Designing a minibinder against a bacterial thioredoxin-like fold protein

The target is a bacterial thioredoxin-like fold domain-containing protein.

Target sequence: MNIEIFSSPGCGKCGHAKEALRKLADDLNNKLGDDKIHWREVDILEEIDHAVELGVMSTPSIAIDGELIFTSLPSAQKLRTELESRLERDGNNLSDAGSTT

Starting binder sequence: SPALRRTMRLKFELYISVLKDMIEAMKKAAKELGSEEDKKEVERLKKELEELEEMSEGLEDEEKMEEILRKFRELMIKQFFKLKELEARVAAAQ

Modelled complex:
Amino acid sequence: MNIEIFSSPGCGKCGHAKEALRKLADDLNNKLGDDKIHWREVDILEEIDHAVELGVMSTPSIAIDGELIFTSLPSAQKLRTELESRLERDGNNLSDAGSTT
Amino acid sequence: SPALRRTMRLKFELYISVLKDMIEAMKKAAKELGSEEDKKEVERLKKELEELEEMSEGLEDEEKMEEILRKFRELMIKQFFKLKELEARVAAAQ
């Protein structure tokens, strides 16, 4: 699973969004015992054509496997639910991690 | 082509969004520094953005749209370096 978080130098919420994604990716990879989730920060000023190709109109925005999923900062629960759903569709077992609380 | 023009309009929207965010960040930094000179420069950059935004509205000529994109990139570079200069001075004052 490849996640791209789109940011810009003037983005006030991008630091918080990046940290939330980092923590969640670390937590899920630890639960899986494998590095299934890879993520990177995309600076829109360096990769404007890539951002436009995915339909990014604002920052922060989050794309998952080349699909734009969030166009603003999602709640931690919304982000977790989306990642868990995609991991399960890919054949990963998260039942103990996703069902406990 | 209609697809190319749609792509260029999306670039206009994205440039405008990012440049507006940078203006707000620069205003905050200039205020923290207490620098009237920096506040005036940030206001000049804001007016350049407003002019480009106005020029970008309703364009259909692909050559003119490419010219406006080049101007957005030039303004983005100016704003980026000013923002980094201000941020460095704010950090040094702490």

All structures here are computed models of binder and target, and all outcomes are predictions rather than measurements.

The first mutant changes Leu83 to Phe in the binder's third helix, and it ranks about level with the starting design. Both side chains rest against Pro9 in a target loop, so the aromatic ring finds no additional partner. Elsewhere, binder Asp21 loses contact with target Gly10. The starting design remains the current lead.

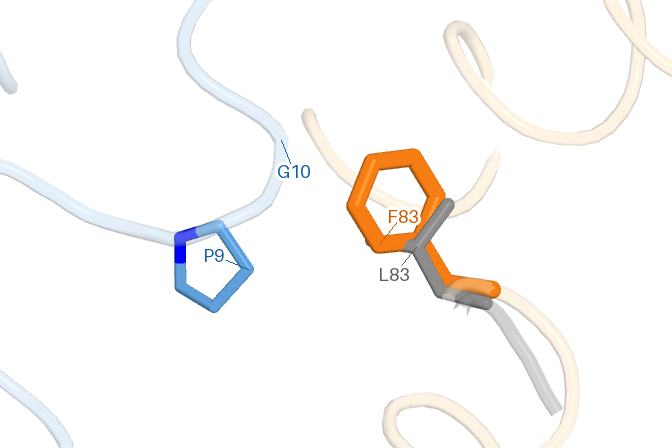
Leu83 to Phe beside target Pro9 and Gly10, with the old side chain in gray, the new one in orange and target residues in blue. Here and below, any dashes link polar atoms that lie close in one sampled model; a bond that most other predictions lack is treated as absent in the text.

Mutating Leu14 to Thr, in the binder's first helix, is expected to reduce affinity greatly. The leucine sits in a hydrophobic patch formed by Ile44 and Ile48, from a helical part of the target, and Val56 and Met57, from a loop. With threonine, no reliable bound arrangement emerges, so its contacts cannot be described. A shorter, polar side chain probably fills this patch poorly. Leu14 stays.

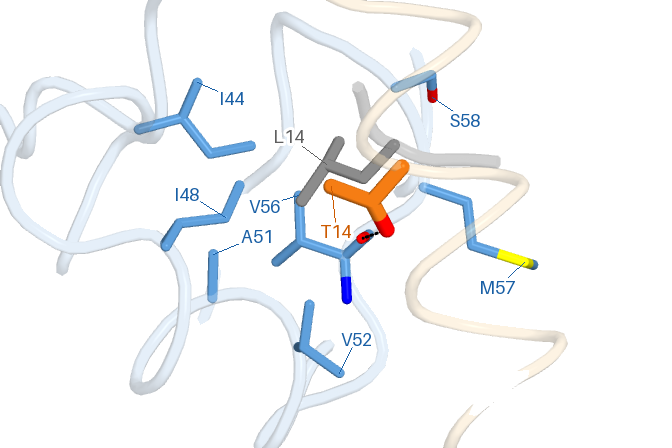
Leu14 to Thr, with target Ile44, Ile48, Ala51, Val52, Val56, Met57 and Ser58.

Ser17 to Tyr, one turn along the same helix, outperforms the current lead in silico. Serine only grazes target Met57 and Ser58, whereas tyrosine lies against Ser58 and Thr59 and hydrogen bonds to the Thr59 backbone. Binder Asp21 also gains a hydrogen bond to the backbone of target Cys11. Tyrosine seems to span a gap that serine cannot, offering the loop both a broad ring and a polar tip. The mutation is carried forward.

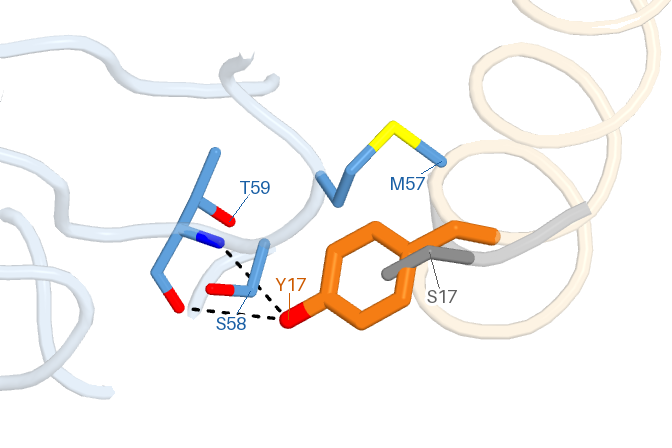
Ser17 to Tyr beside target Met57, Ser58 and Thr59.

Changing Lys84 to Met in the binder's third helix leaves the ranking essentially unchanged. Neither residue makes lasting contact with the target, so the more hydrophobic side chain has no apparent partner there. The hydrogen bond from binder Asp21 to target Cys11 disappears without an evident cost. The current lead keeps Lys84.

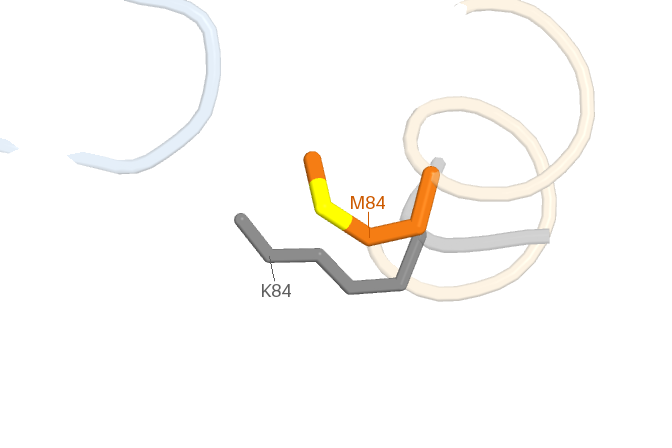
Lys84 to Met, with no target residue near enough to be shown.

The next mutant, Asp21 to Glu in the first helix, is expected to enhance affinity. Aspartate touches target Gly10 and hydrogen bonds to the Cys11 backbone. Glutamate preserves both interactions, fits against Cys11, and adds hydrogen bonds to target Ser8 and Thr59. Since the charge is the same, the likely advantage is reach: one more methylene group lets the carboxylate engage hydroxyl groups on two target loops. Glu21 joins Tyr17 in the current lead.

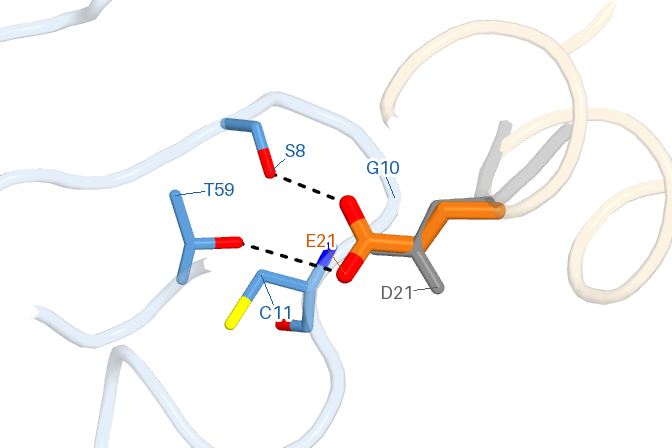
Asp21 to Glu among target Ser8, Gly10, Cys11 and Thr59.

With Leu83 to Tyr, the binder performs much like the current lead in silico. Tyrosine retains the leucine's contact with target Pro9, extends to Gly10, and hydrogen bonds to the Pro9 backbone. The new bond may only repay the cost of taking its polar partners away from water. The mutation is not kept.

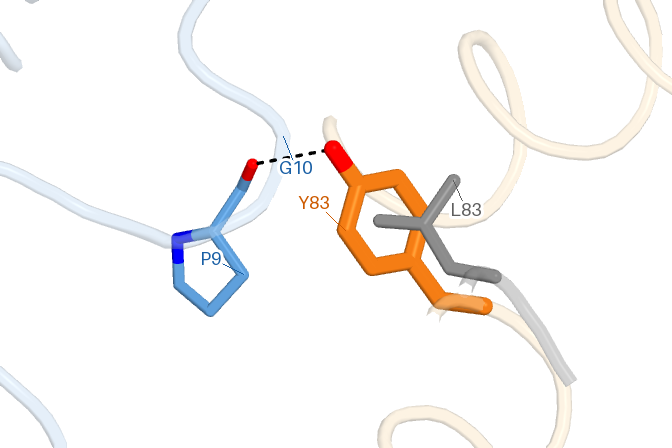
Leu83 to Tyr next to target Pro9 and Gly10.

Ala25 to Asp, in the binder's first helix, ranks far lower. Both residues merely brush target Gly10, but the surrounding contacts change. Binder Glu21 loses its packing against target Gly10 and Cys11 and its hydrogen bond to Thr59, although binder Tyr17 picks up contact with Thr59. A plausible explanation is that a second negative charge, one helical turn away, repels Glu21 from its position. Ala25 is retained.

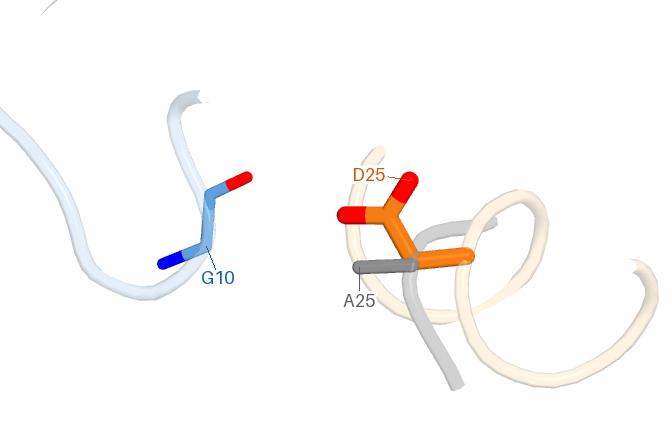
Ala25 to Asp near target Gly10.

The mutation of Leu83 to Ile makes little difference to predicted affinity. Isoleucine meets target Pro9 just as leucine does, suggesting that this contact is insensitive to where a nonpolar side chain branches. The current lead is unchanged.

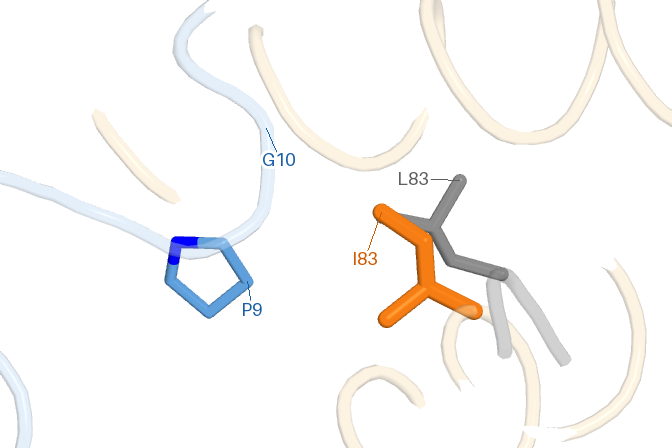
Leu83 to Ile, with target Pro9 and Gly10.

At the same binder position, Leu83 to Arg underperforms by a wide margin in silico. Arginine keeps the contact with target Pro9 and adds a hydrogen bond to its backbone, as tyrosine does, so the contacts alone do not explain the drop. Charge may be responsible, since leucine, phenylalanine, tyrosine and isoleucine are all neutral and rank alike, while arginine is costly to shield from water. Leu83 stays.

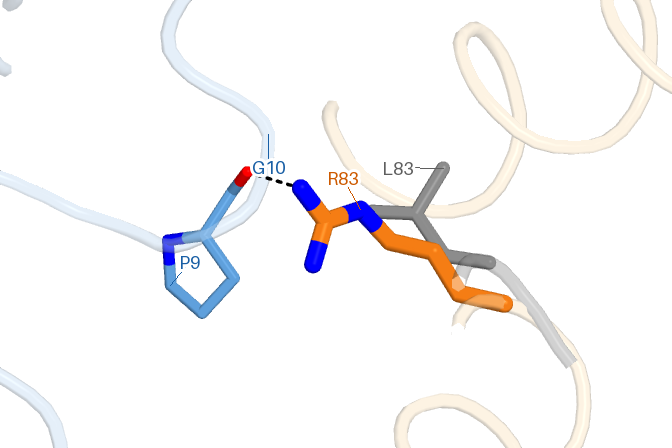
Leu83 to Arg alongside target Pro9 and Gly10.

Back in the first helix, Leu14 to Met is expected to reduce affinity sharply. In the current lead, leucine contacts target Ile44, Ile48 and Met57. Methionine holds on to both isoleucines but trades Met57 for Ala51 and Val52. Together with the threonine mutant, this suggests that the patch needs leucine's particular size and branched shape as well as its hydrophobicity. The leucine is again retained.

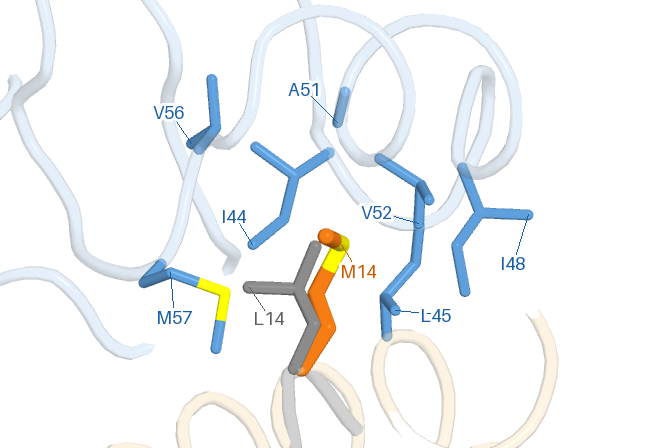
Leu14 to Met, with target Ile44, Leu45, Ile48, Ala51, Val52, Val56 and Met57.

Arg73 to Tyr, in the binder's third helix, ranks on a par with the current lead. Neither side chain engages the target consistently, which probably explains why exchanging a charge for a ring matters so little. The mutation is set aside.

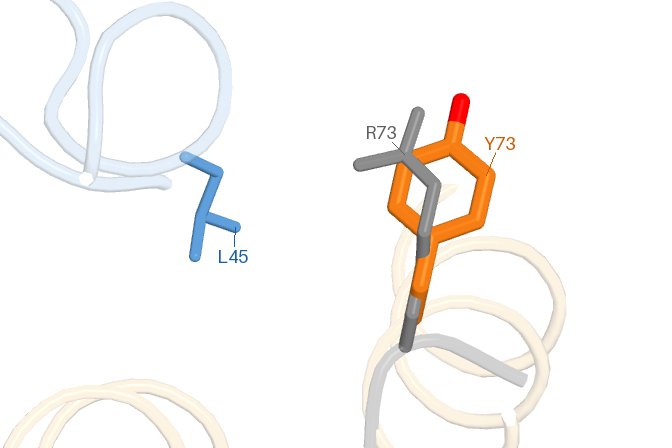
Arg73 to Tyr, with target Leu45.

A turn farther along, Met76 to Ala strongly outperforms the current lead in silico. Alanine still touches target Leu45, as methionine does. Meanwhile, two first-helix contacts absent from the current lead's model appear: binder Leu14 with target Val56, and binder Tyr17 with target Thr59. The bulky methionine may act as a wedge, whose removal lets the first helix settle against the target. Ala76 is carried forward with Tyr17 and Glu21.

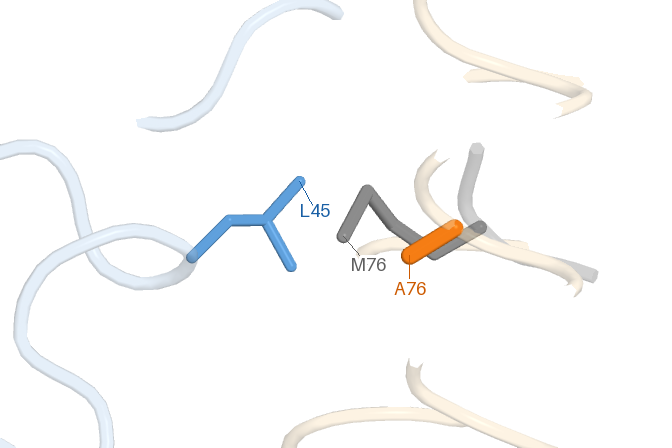
Met76 to Ala beside target Leu45.

The mutant carrying Tyr17 to Arg ranks lower. Tyrosine's contacts with target Ser58 and Thr59, including the backbone hydrogen bond, give way to packing against Met57 and a hydrogen bond to that residue's backbone. Serine and arginine both fall short of tyrosine here, so length alone seems insufficient, and a rigid ring reaching Thr59 appears to suit the loop better. The current lead keeps Tyr17.

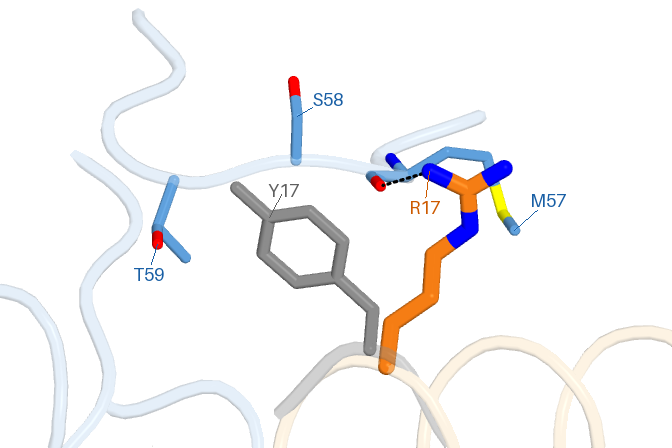
Tyr17 to Arg, with target Met57, Ser58 and Thr59.

Predicted affinity is about the same after mutating Met22 to Phe in the first helix. Methionine touches target Pro9, and phenylalanine covers Gly10 as well. Binder Lys11 gains contact with target Ile48, but binder Leu14 and Ala76 lose target Val56 and Leu45, respectively. These gains and losses may cancel, and Met22 stays.

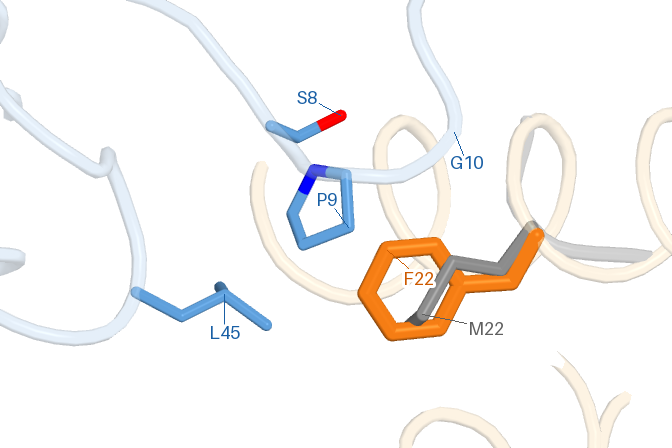
Met22 to Phe near target Ser8, Pro9, Gly10 and Leu45.

Lys11 to Val, earlier in that helix, roughly matches the current lead in silico. Lysine forms a salt bridge with target Asp49, whereas valine leans on Ile48 and Val52. Hydrophobic contact apparently compensates for the lost charge pair. The current lead retains Lys11.

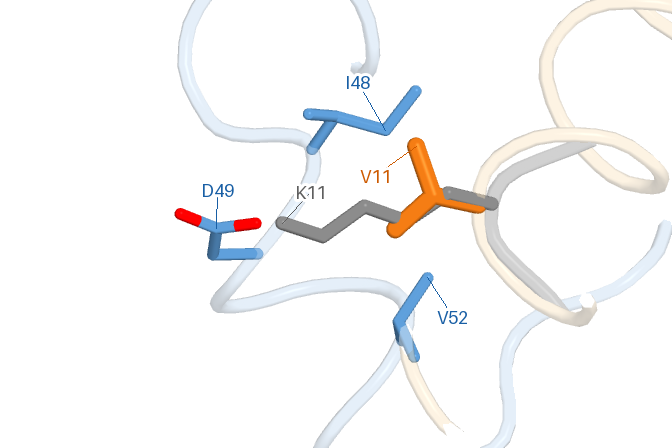
Lys11 to Val beside target Ile48, Asp49 and Val52.

Changing the binder's Ala76 to Gly has no clear effect on rank. Glycine keeps only a trace of alanine's contact with target Leu45, while binder Lys11 gains contacts with target Ile48 and Val52. This fits the idea that alanine's advantage over methionine comes mainly from its small size. Ala76 is kept.

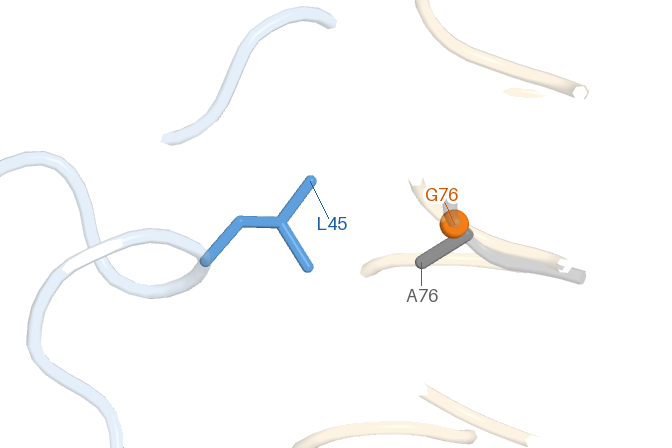
Ala76 to Gly, with target Leu45.

Glu66 to Ala, in the binder's third helix, is expected to leave affinity much as it is. Neither residue has a persistent target contact, so removing the charge probably changes little at the interface. The mutation is not adopted.

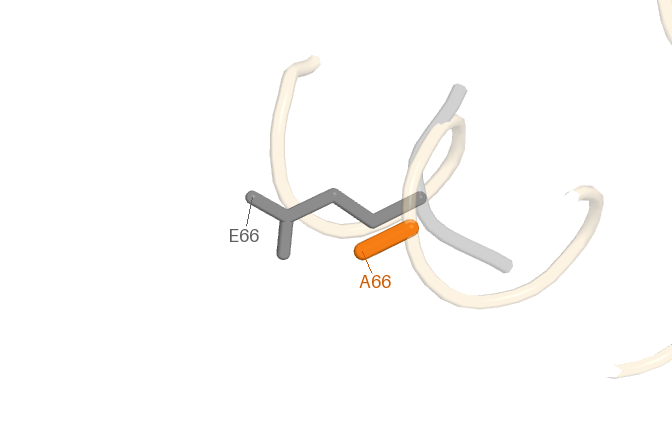
Glu66 to Ala, with no target residue close enough to appear.

The best design of the series combines Ser17 to Tyr, Asp21 to Glu and Met76 to Ala. It ranks far higher than the starting design, and its interface is predicted with confidence.

Final binder sequence: SPALRRTMRLKFELYIYVLKEMIEAMKKAAKELGSEEDKKEVERLKKELEELEEMSEGLEDEEKMEEILRKFRELAIKQFFKLKELEARVAAAQ

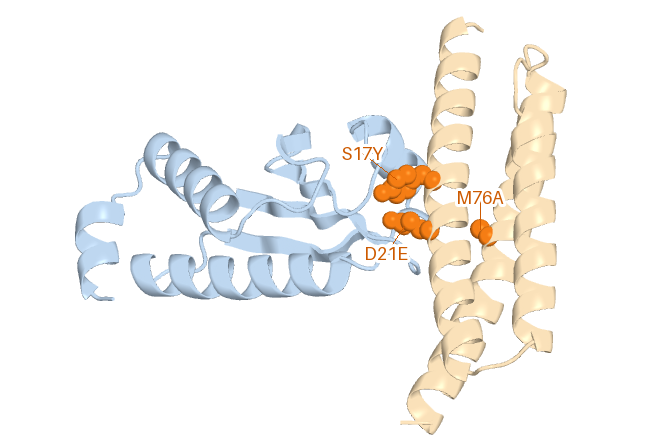
The final complex, with the target in pale blue, the binder in pale orange and the side chains that differ from the start as orange spheres.

The predictions favor a binder whose first helix carries most of the interface. Position 14 calls for leucine, set among target Ile44, Ile48, Val56 and Met57. Around it, binder Leu10 meets target Val52, Glu13 meets Met57, Tyr15 meets Leu45 and Ile48, and Val18 meets Ser8, Ile44 and Leu45. The target's loops favor side chains that can reach them and form hydrogen bonds: tyrosine at binder position 17 for the Thr59 backbone, and glutamate at 21 for Ser8 and Thr59. Position 11 does about equally well with a lysine salt bridge or a hydrophobic valine contact.

On the binder's third helix, the models prefer a small residue at 76, opposite target Leu45, and accept several uncharged side chains at 83, which joins binder Met22 and Phe80 around target Pro9. The mutations tried at 66, 73 and 84, which lack stable target contacts, offer no predicted gain. The predictions argue against threonine or methionine at 14, serine or arginine at 17, the shorter aspartate at 21, aspartate at 25 beside Glu21, the bulk of methionine at 76, and arginine at 83.